Substitutions in a minibinder against a GIY-YIG domain-containing protein

The target was a GIY-YIG domain-containing protein from Alphaproteobacteria.

Target sequence: MRKPSSPEPAKREWFLYILECAGGRLYTGITLNLETRFEAHISGKGARFTRSYPPERIVFTCSFESRSEAQKAEYAVKRMPAAAKRQMIDEAAEENGLKIWANRKD

Starting binder sequence: GFKVVPEGPNLSEEAERVKRILERRFGKRYEGFTVRLKRYNPYIVKITVERNGEEVASFTNVAVDRVVKMLRFILERLLQ

Predicted starting complex, target first:
């Protein structure tokens, strides 16, 4: 069976994520699958940082259309001043930005 | 039509591009809508959509290159 060579295969979303870890420490990464990656971090198979400071929860996610864009965003997030990064995380946690249709009423 | 308001520095060109795209696609049927864009860094923005001064949608974790796609999805749903 020959693998098809498509000029433009369907692109997969890449997720940037931030973990809150032990001691209030933050870890930024990217992945194709948030659930699988989080489980890897919890089980000690994710990164040296999250083995030293166990992850407690995902506090931020953002979807990108390509690995390249997610990597650029990861670099930018890691270089954000701590206060600005926390503000971005806190605003996302306020529920206004996490629900697509948060202001809808039924 | 649309009002697209950049909140913060260095979004004016992006706001103008977004406005032109939305006006071309949706015309003036979206009178009374204001879209506010706040940039956290070069790649991540917050989108707020208001209708007649009332916030009707807010997304804090939007990739800049997906702003138009996200707004299209939001606006089409709001006008059902």

No binding experiments underlie this account; the structures and outcomes are all computed predictions.

1. Phe59Ala and Asp65Ser, made in the starting binder, gave stronger predicted binding. Loop residue Asp65 had sat near the target's like-charged Glu65 and Glu69, whereas serine hydrogen-bonded to Glu69. Position 59, in the binder's fourth strand, only grazed the target before and after. The binder also shifted, bringing that strand against target Ile100 and Trp101, with a backbone hydrogen bond to the latter. Either substitution could have helped, and this design became the template, the best so far and the base for further changes.

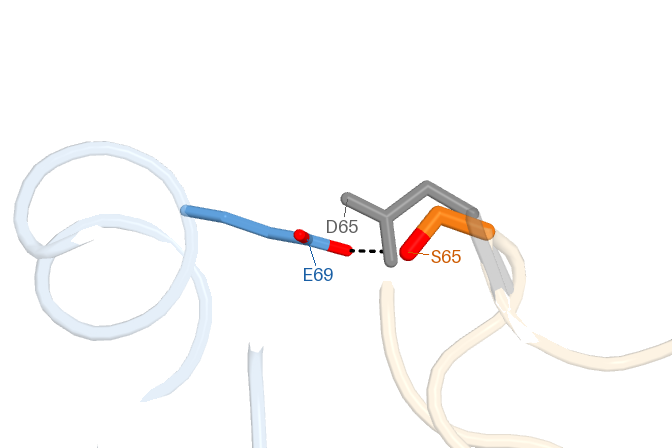
Asp65Ser is shown with the old side chain in gray, the new one in orange and target Glu69 in blue. The close-ups each come from a single predicted structure, whose polar contacts are dashed; a bond that most other predictions lack is treated as absent in the text.

2. With Ala57Leu and Asn61Tyr, predicted binding was far weaker than the template's. Ala57 had rested against target Ile100, while loop residue Asn61 touched target Phe60 and Cys62 and hydrogen-bonded to the backbone of Thr61. Larger side chains may have crowded either site, but the complex could not be modelled reliably, and both were discarded.

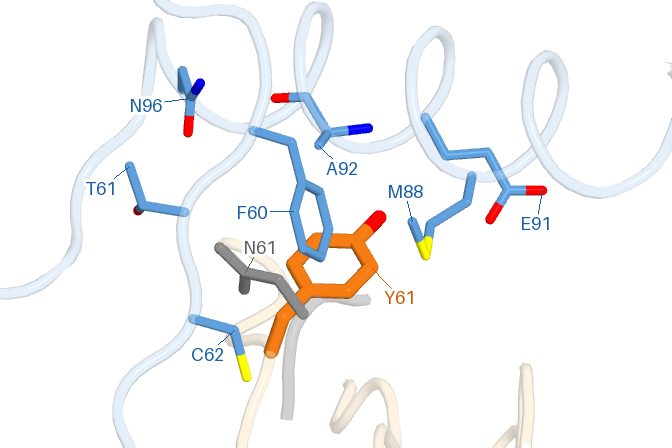
Asn61Tyr is shown among target residues including Phe60, Thr61 and Cys62.

3. Tyr40Val and Tyr43Leu had a large negative predicted effect. Tyr40, in the second strand, had lain against target Met88 and hydrogen-bonded to Glu91; loop residue Tyr43 had covered Lys72, Ala73 and Ala76 on a target helix. No dependable binding arrangement emerged, perhaps because the aliphatic replacements offered neither a broad ring nor a hydroxyl. The template kept its tyrosines.

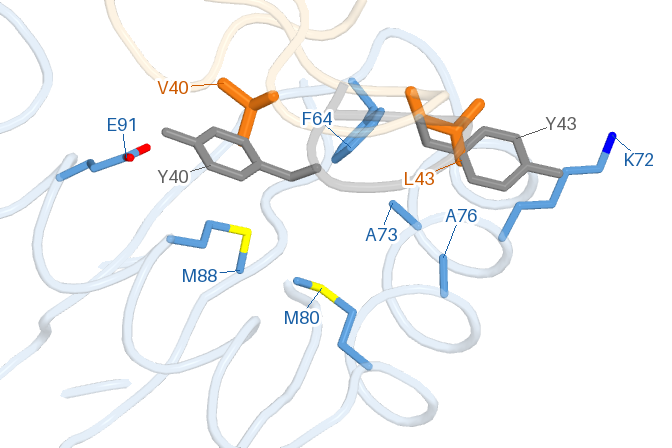
Tyr40Val and Tyr43Leu appear with target residues including Lys72, Ala73, Ala76, Met88 and Glu91.

4. The design carrying Asn41Tyr and Ala59Gln was predicted to bind far more weakly and was set aside. Asn41, in the second strand, had contacted target Ala76 and Met80, and Ala59 had brushed target Gly97 and Leu98. With the new binder's placement uncertain, the contacts could not show which substitution was responsible.

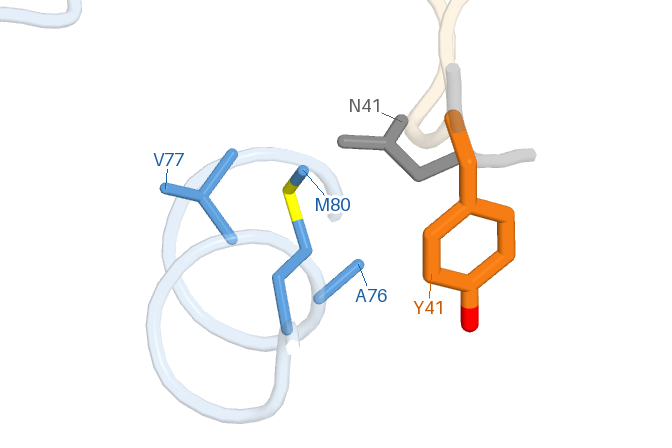
Asn41Tyr is drawn with target Ala76, Val77 and Met80.

5. Glu55Ile and Ala59Thr left predicted binding about the same. In the fourth strand, isoleucine lay against target Trp101 as glutamate had, and Thr59 made fuller contact with target Leu98. The neighbouring binder residue Thr60, however, lost its hydrogen bonds to target Gly97. Gain and loss may have cancelled, and the template stood.

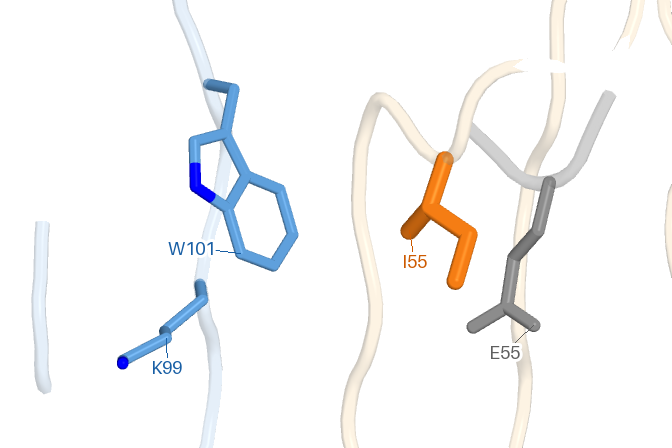
Glu55Ile is shown with target Lys99 and Trp101.

6. The predicted effect of Lys38Asn with Thr60Val was roughly neutral. Lys38, in the second strand, had only skimmed target Gln87 and Glu91, and asparagine made no lasting contact. In the loop, Val60 lacked the hydroxyl that had bonded to target Gly97, but retained the backbone hydrogen bond to it and the packing against Glu91 and Ala92. The hydroxyl therefore seemed dispensable here. Neither substitution was kept.

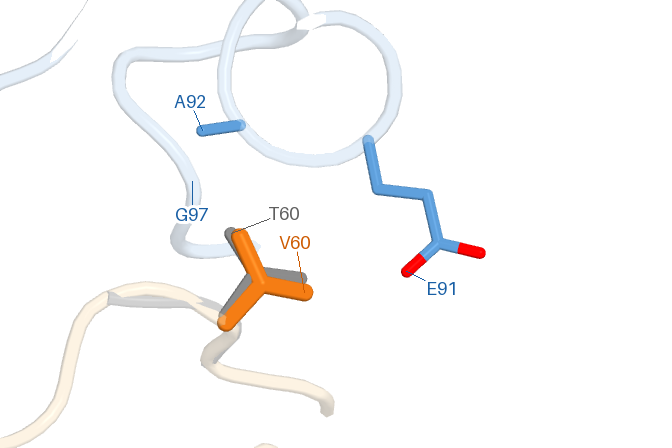
Thr60Val appears with target Glu91, Ala92 and Gly97.

7. Tyr30Leu and Ser58Val strengthened predicted binding, and both entered the template. Loop position 30 had no persistent target contact with either side chain. Val58 preserved the backbone hydrogen bond to target Lys99 and added packing against Trp101, which binder Glu55 ceased to touch. Binder Arg66 also gained contact with target Phe64. Valine's branched, nonpolar side chain suits both a strand and an aromatic neighbour, a plausible explanation, although Leu30 may have contributed through the binder's fold.

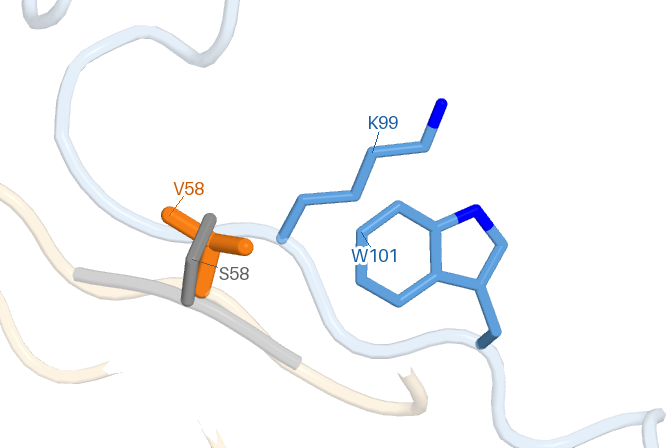
Ser58Val is drawn with target Lys99 and Trp101.

8. Predicted binding became far weaker with Tyr43Pro and Thr60Ser, and the pair was dropped. Proline touched only target Ala73, giving up Lys72 and Ala76, while Ser60 reproduced threonine's contacts. Binder Asn41 also lost target Ala76, and binder Lys46 lost its salt bridge to target Glu91. The pattern suggested that replacing the ring at 43 with a backbone-constraining residue was the more costly change.

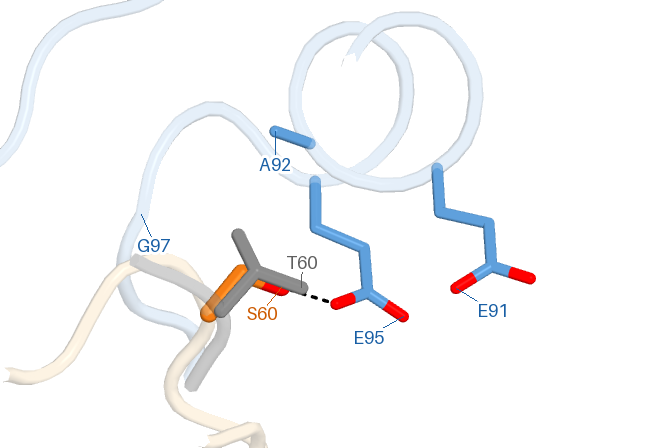
Thr60Ser is shown with target Glu91, Ala92, Glu95 and Gly97.

9. Asn41Asp and Arg51Asp had a negative predicted effect and were not retained. Where Asn41 had nestled against target Ala76 and Met80, aspartate made only glancing contact with these and Val77. Position 51, in the third strand, had no steady partner on the target either way. A charge beside that nonpolar patch was probably unfavourable, though the charge reversal at 51 could also have mattered.

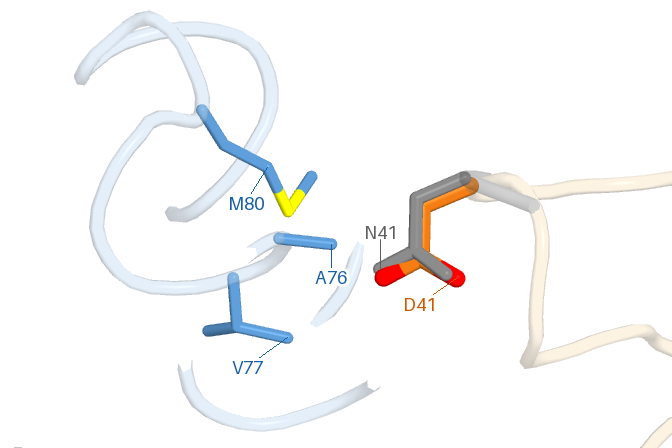
Asn41Asp appears with target Ala76, Val77 and Met80.

10. Combining Lys46Phe with Asn61Ala made predicted binding far weaker. The first removed the third-strand charge that had paired with target Glu91; the second removed the amide that had bonded to the backbone of target Thr61 beside Phe60. Either polar link may have helped position the binder, which no longer had a well-defined placement. The template was unchanged.

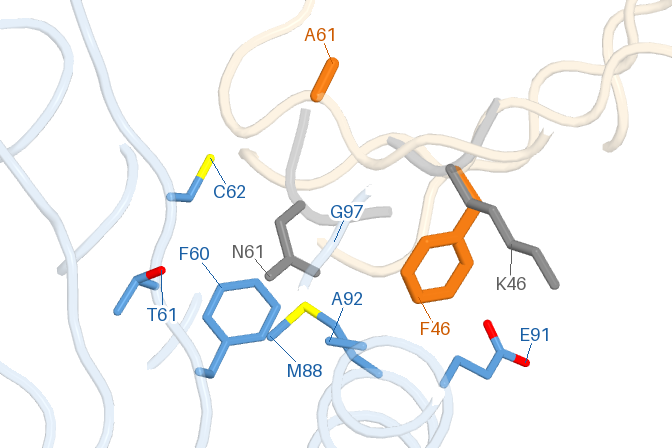
Lys46Phe and Asn61Ala are overlaid on the template's pose, with target residues including Phe60, Thr61 and Glu91.

11. For Tyr40Thr with Ala57Thr, the predicted effect was strongly negative, and both were rejected. Tyr40 had engaged target Met88 and Glu91, and Ala57 target Ile100; no trustworthy model showed the new contacts. Threonine has a hydroxyl but probably lacked tyrosine's reach. Still, both positions had figured in earlier large losses, so neither could be singled out.

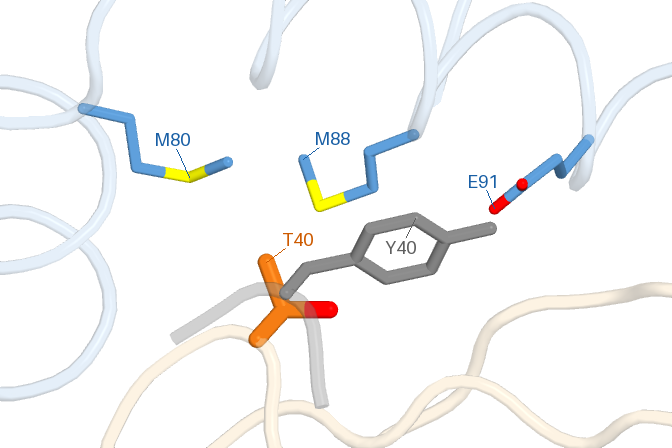
Tyr40Thr is drawn with target Met80, Met88 and Glu91.

12. Ile44Tyr and Arg66Thr produced far weaker predicted binding, leaving the template in place. Ile44, in the third strand, had fitted against the target's hydrophobic Phe60, Phe64 and Met88. Loop residue Arg66 had formed salt bridges with target Glu13 and Glu65 and a hydrogen bond with Ser63. Tyrosine may have been too bulky, and threonine too short and uncharged, but there was no reliable complex to confirm either reading.

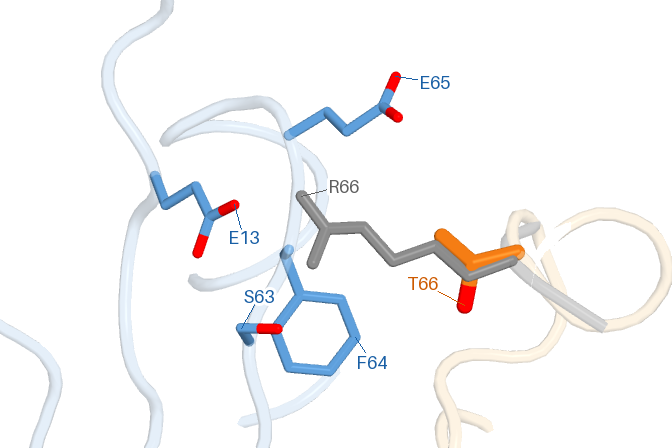
Arg66Thr is overlaid on the template's pose, with target Glu13, Ser63, Phe64 and Glu65.

13. Arg51Gln and Asn52Lys made essentially no difference to predicted binding. These positions, in the third strand and the following loop, formed no sustained target contact before or after, which probably explained their tolerance. Neither substitution was carried forward.

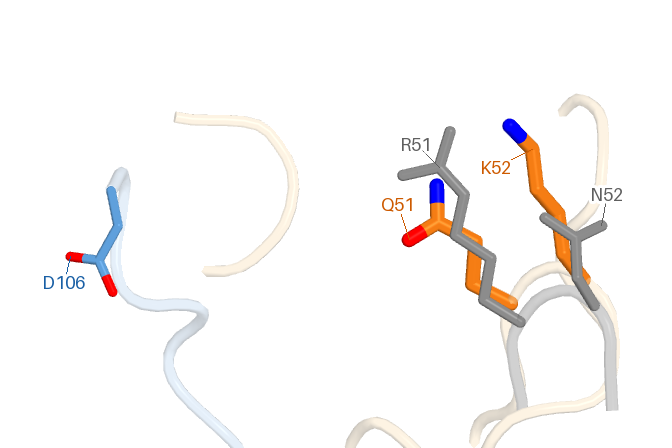
Arg51Gln and Asn52Lys are shown with target Asp106.

14. With Arg51Asn and Phe73Pro, predicted binding stayed about level, and the template was retained. Position 51 remained out of contact. In the binder's second helix, proline gave up the packing of Phe73 against target Leu98 and Ile100, and binder Met70 lost Leu98 too. Binder Arg66 also parted from target Phe64. Since proline tends to disrupt helices as well, a penalty might have been expected; the contacts did not explain its absence.

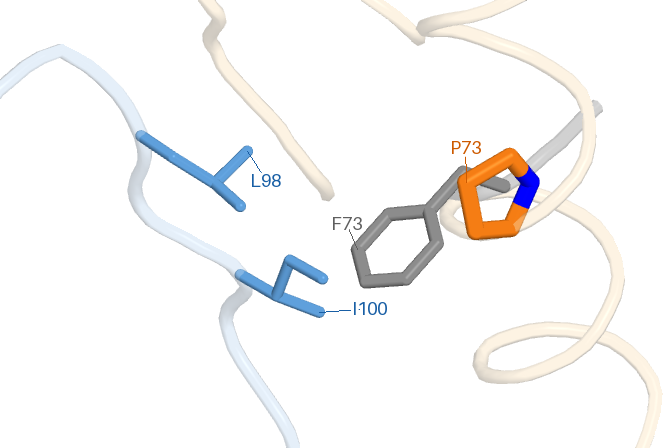
Phe73Pro appears with target Leu98 and Ile100.

15. Asn41Phe and Thr60Ser had a neutral predicted effect and were not adopted. Phe41 left target Ala76 for a broader patch of Ile18, Phe60, Val77, Met80, Lys85 and Met88, and Ser60 added hydrogen bonds to the target backbone at Glu95 and Gly97. However, binder Tyr40 lost its packing against target Met88 and its hydrogen bond to Glu91, and binder Tyr43 lost target Ala76. The new contacts apparently came at the expense of established ones.

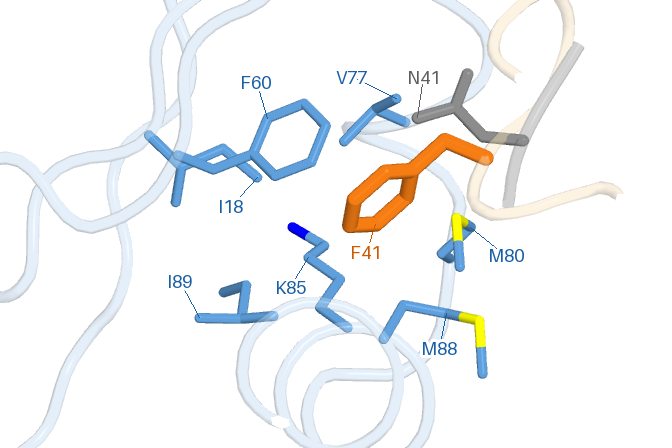
Asn41Phe is shown with the template laid onto the new pose, among target residues including Ile18, Phe60, Val77 and Met88.

16. The predicted effect of Thr60Ser with Ser65Asp was positive, and this design became the template. Ser60 kept threonine's contacts with target Ala92 and Gly97, and added packing against Glu91 and a hydrogen bond to its backbone. Binder Asn61 gained a hydrogen bond to the backbone of target Asn96, while binder Lys38 lost a salt bridge to Glu91. The restored Asp65 touched target Glu65, but traded serine's hydrogen bond to Glu69 for a nearby like charge. Better hydrogen bonding around 60 and 61 may have outweighed that cost, although Thr60Ser was never tested alone.

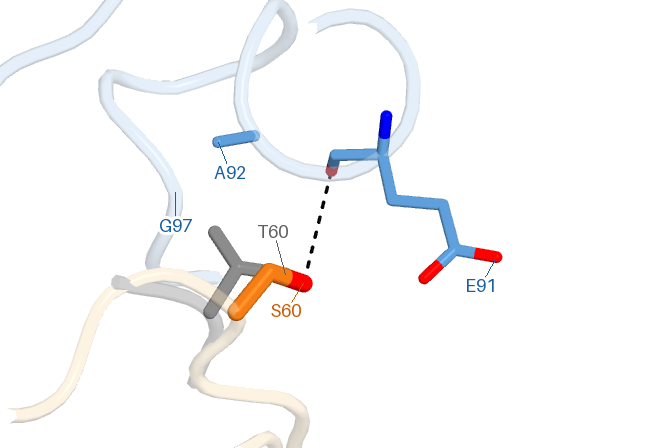
Thr60Ser is drawn with target Glu91, Ala92 and Gly97.

17. Asn41Phe and Asn61Tyr led to far weaker predicted binding and were discarded. Phe41 occupied the same patch as in design 15. Tyr61 still touched target Phe60, but its hydrogen bonds moved from the target backbone at Thr61 and Asn96 to Glu91 and Ala92. Despite some gains elsewhere, binder Tyr40, Tyr43 and Ile44 each lost an interaction. Because Phe41 had been tolerated earlier, Tyr61 was the likelier cause, alone or in combination with it.

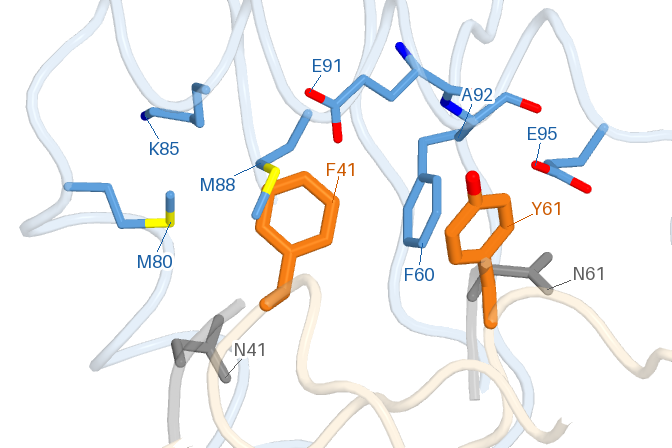
Asn41Phe and Asn61Tyr appear with target residues including Phe60, Met80, Met88, Glu91 and Ala92.

Design 16 was the best overall, with far stronger predicted binding than the starting binder. It carried Tyr30Leu, Ser58Val, Phe59Ala and Thr60Ser, and position 65 had returned to aspartate.

Final binder sequence: GFKVVPEGPNLSEEAERVKRILERRFGKRLEGFTVRLKRYNPYIVKITVERNGEEVAVASNVAVDRVVKMLRFILERLLQ

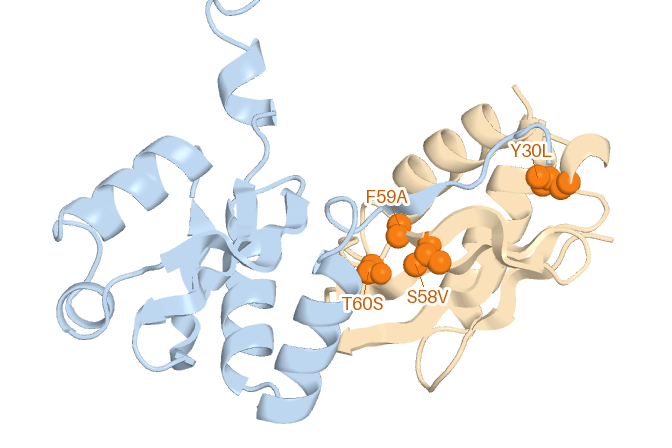
The final complex is shown with the target in pale blue, the binder in pale orange and the side chains that differ from the start as orange spheres.

Because substitutions came in pairs, the preferences of individual positions remained inferences. The predictions favored tyrosines at binder positions 40 and 43 against the target's helices, and a compact hydrophobic residue such as isoleucine at 44 against target Phe60, Phe64 and Met88. Around these, they favored the amide of Asn61 for bonding to the target backbone, and long, positive side chains at 46 and 66 facing target glutamates.

They also favored backbone pairing of binder residues 56, 58 and 60 with target Trp101, Lys99 and Gly97. Modest side chains suited this stretch: alanine at 57, valine at 58, alanine or threonine at 59, and serine at 60. Binder positions 38, 51, 52, 55 and 73 tolerated change, and both serine and aspartate at 65 appeared in improved designs. The changes to avoid, on these predictions, were removing the rings at 40 and 43, replacing Asn61, enlarging 44 or 57, giving up the charges at 46 and 66, and placing a negative charge at 41. Extra hydrophobic contact brought no predicted benefit when established interactions were lost alongside it.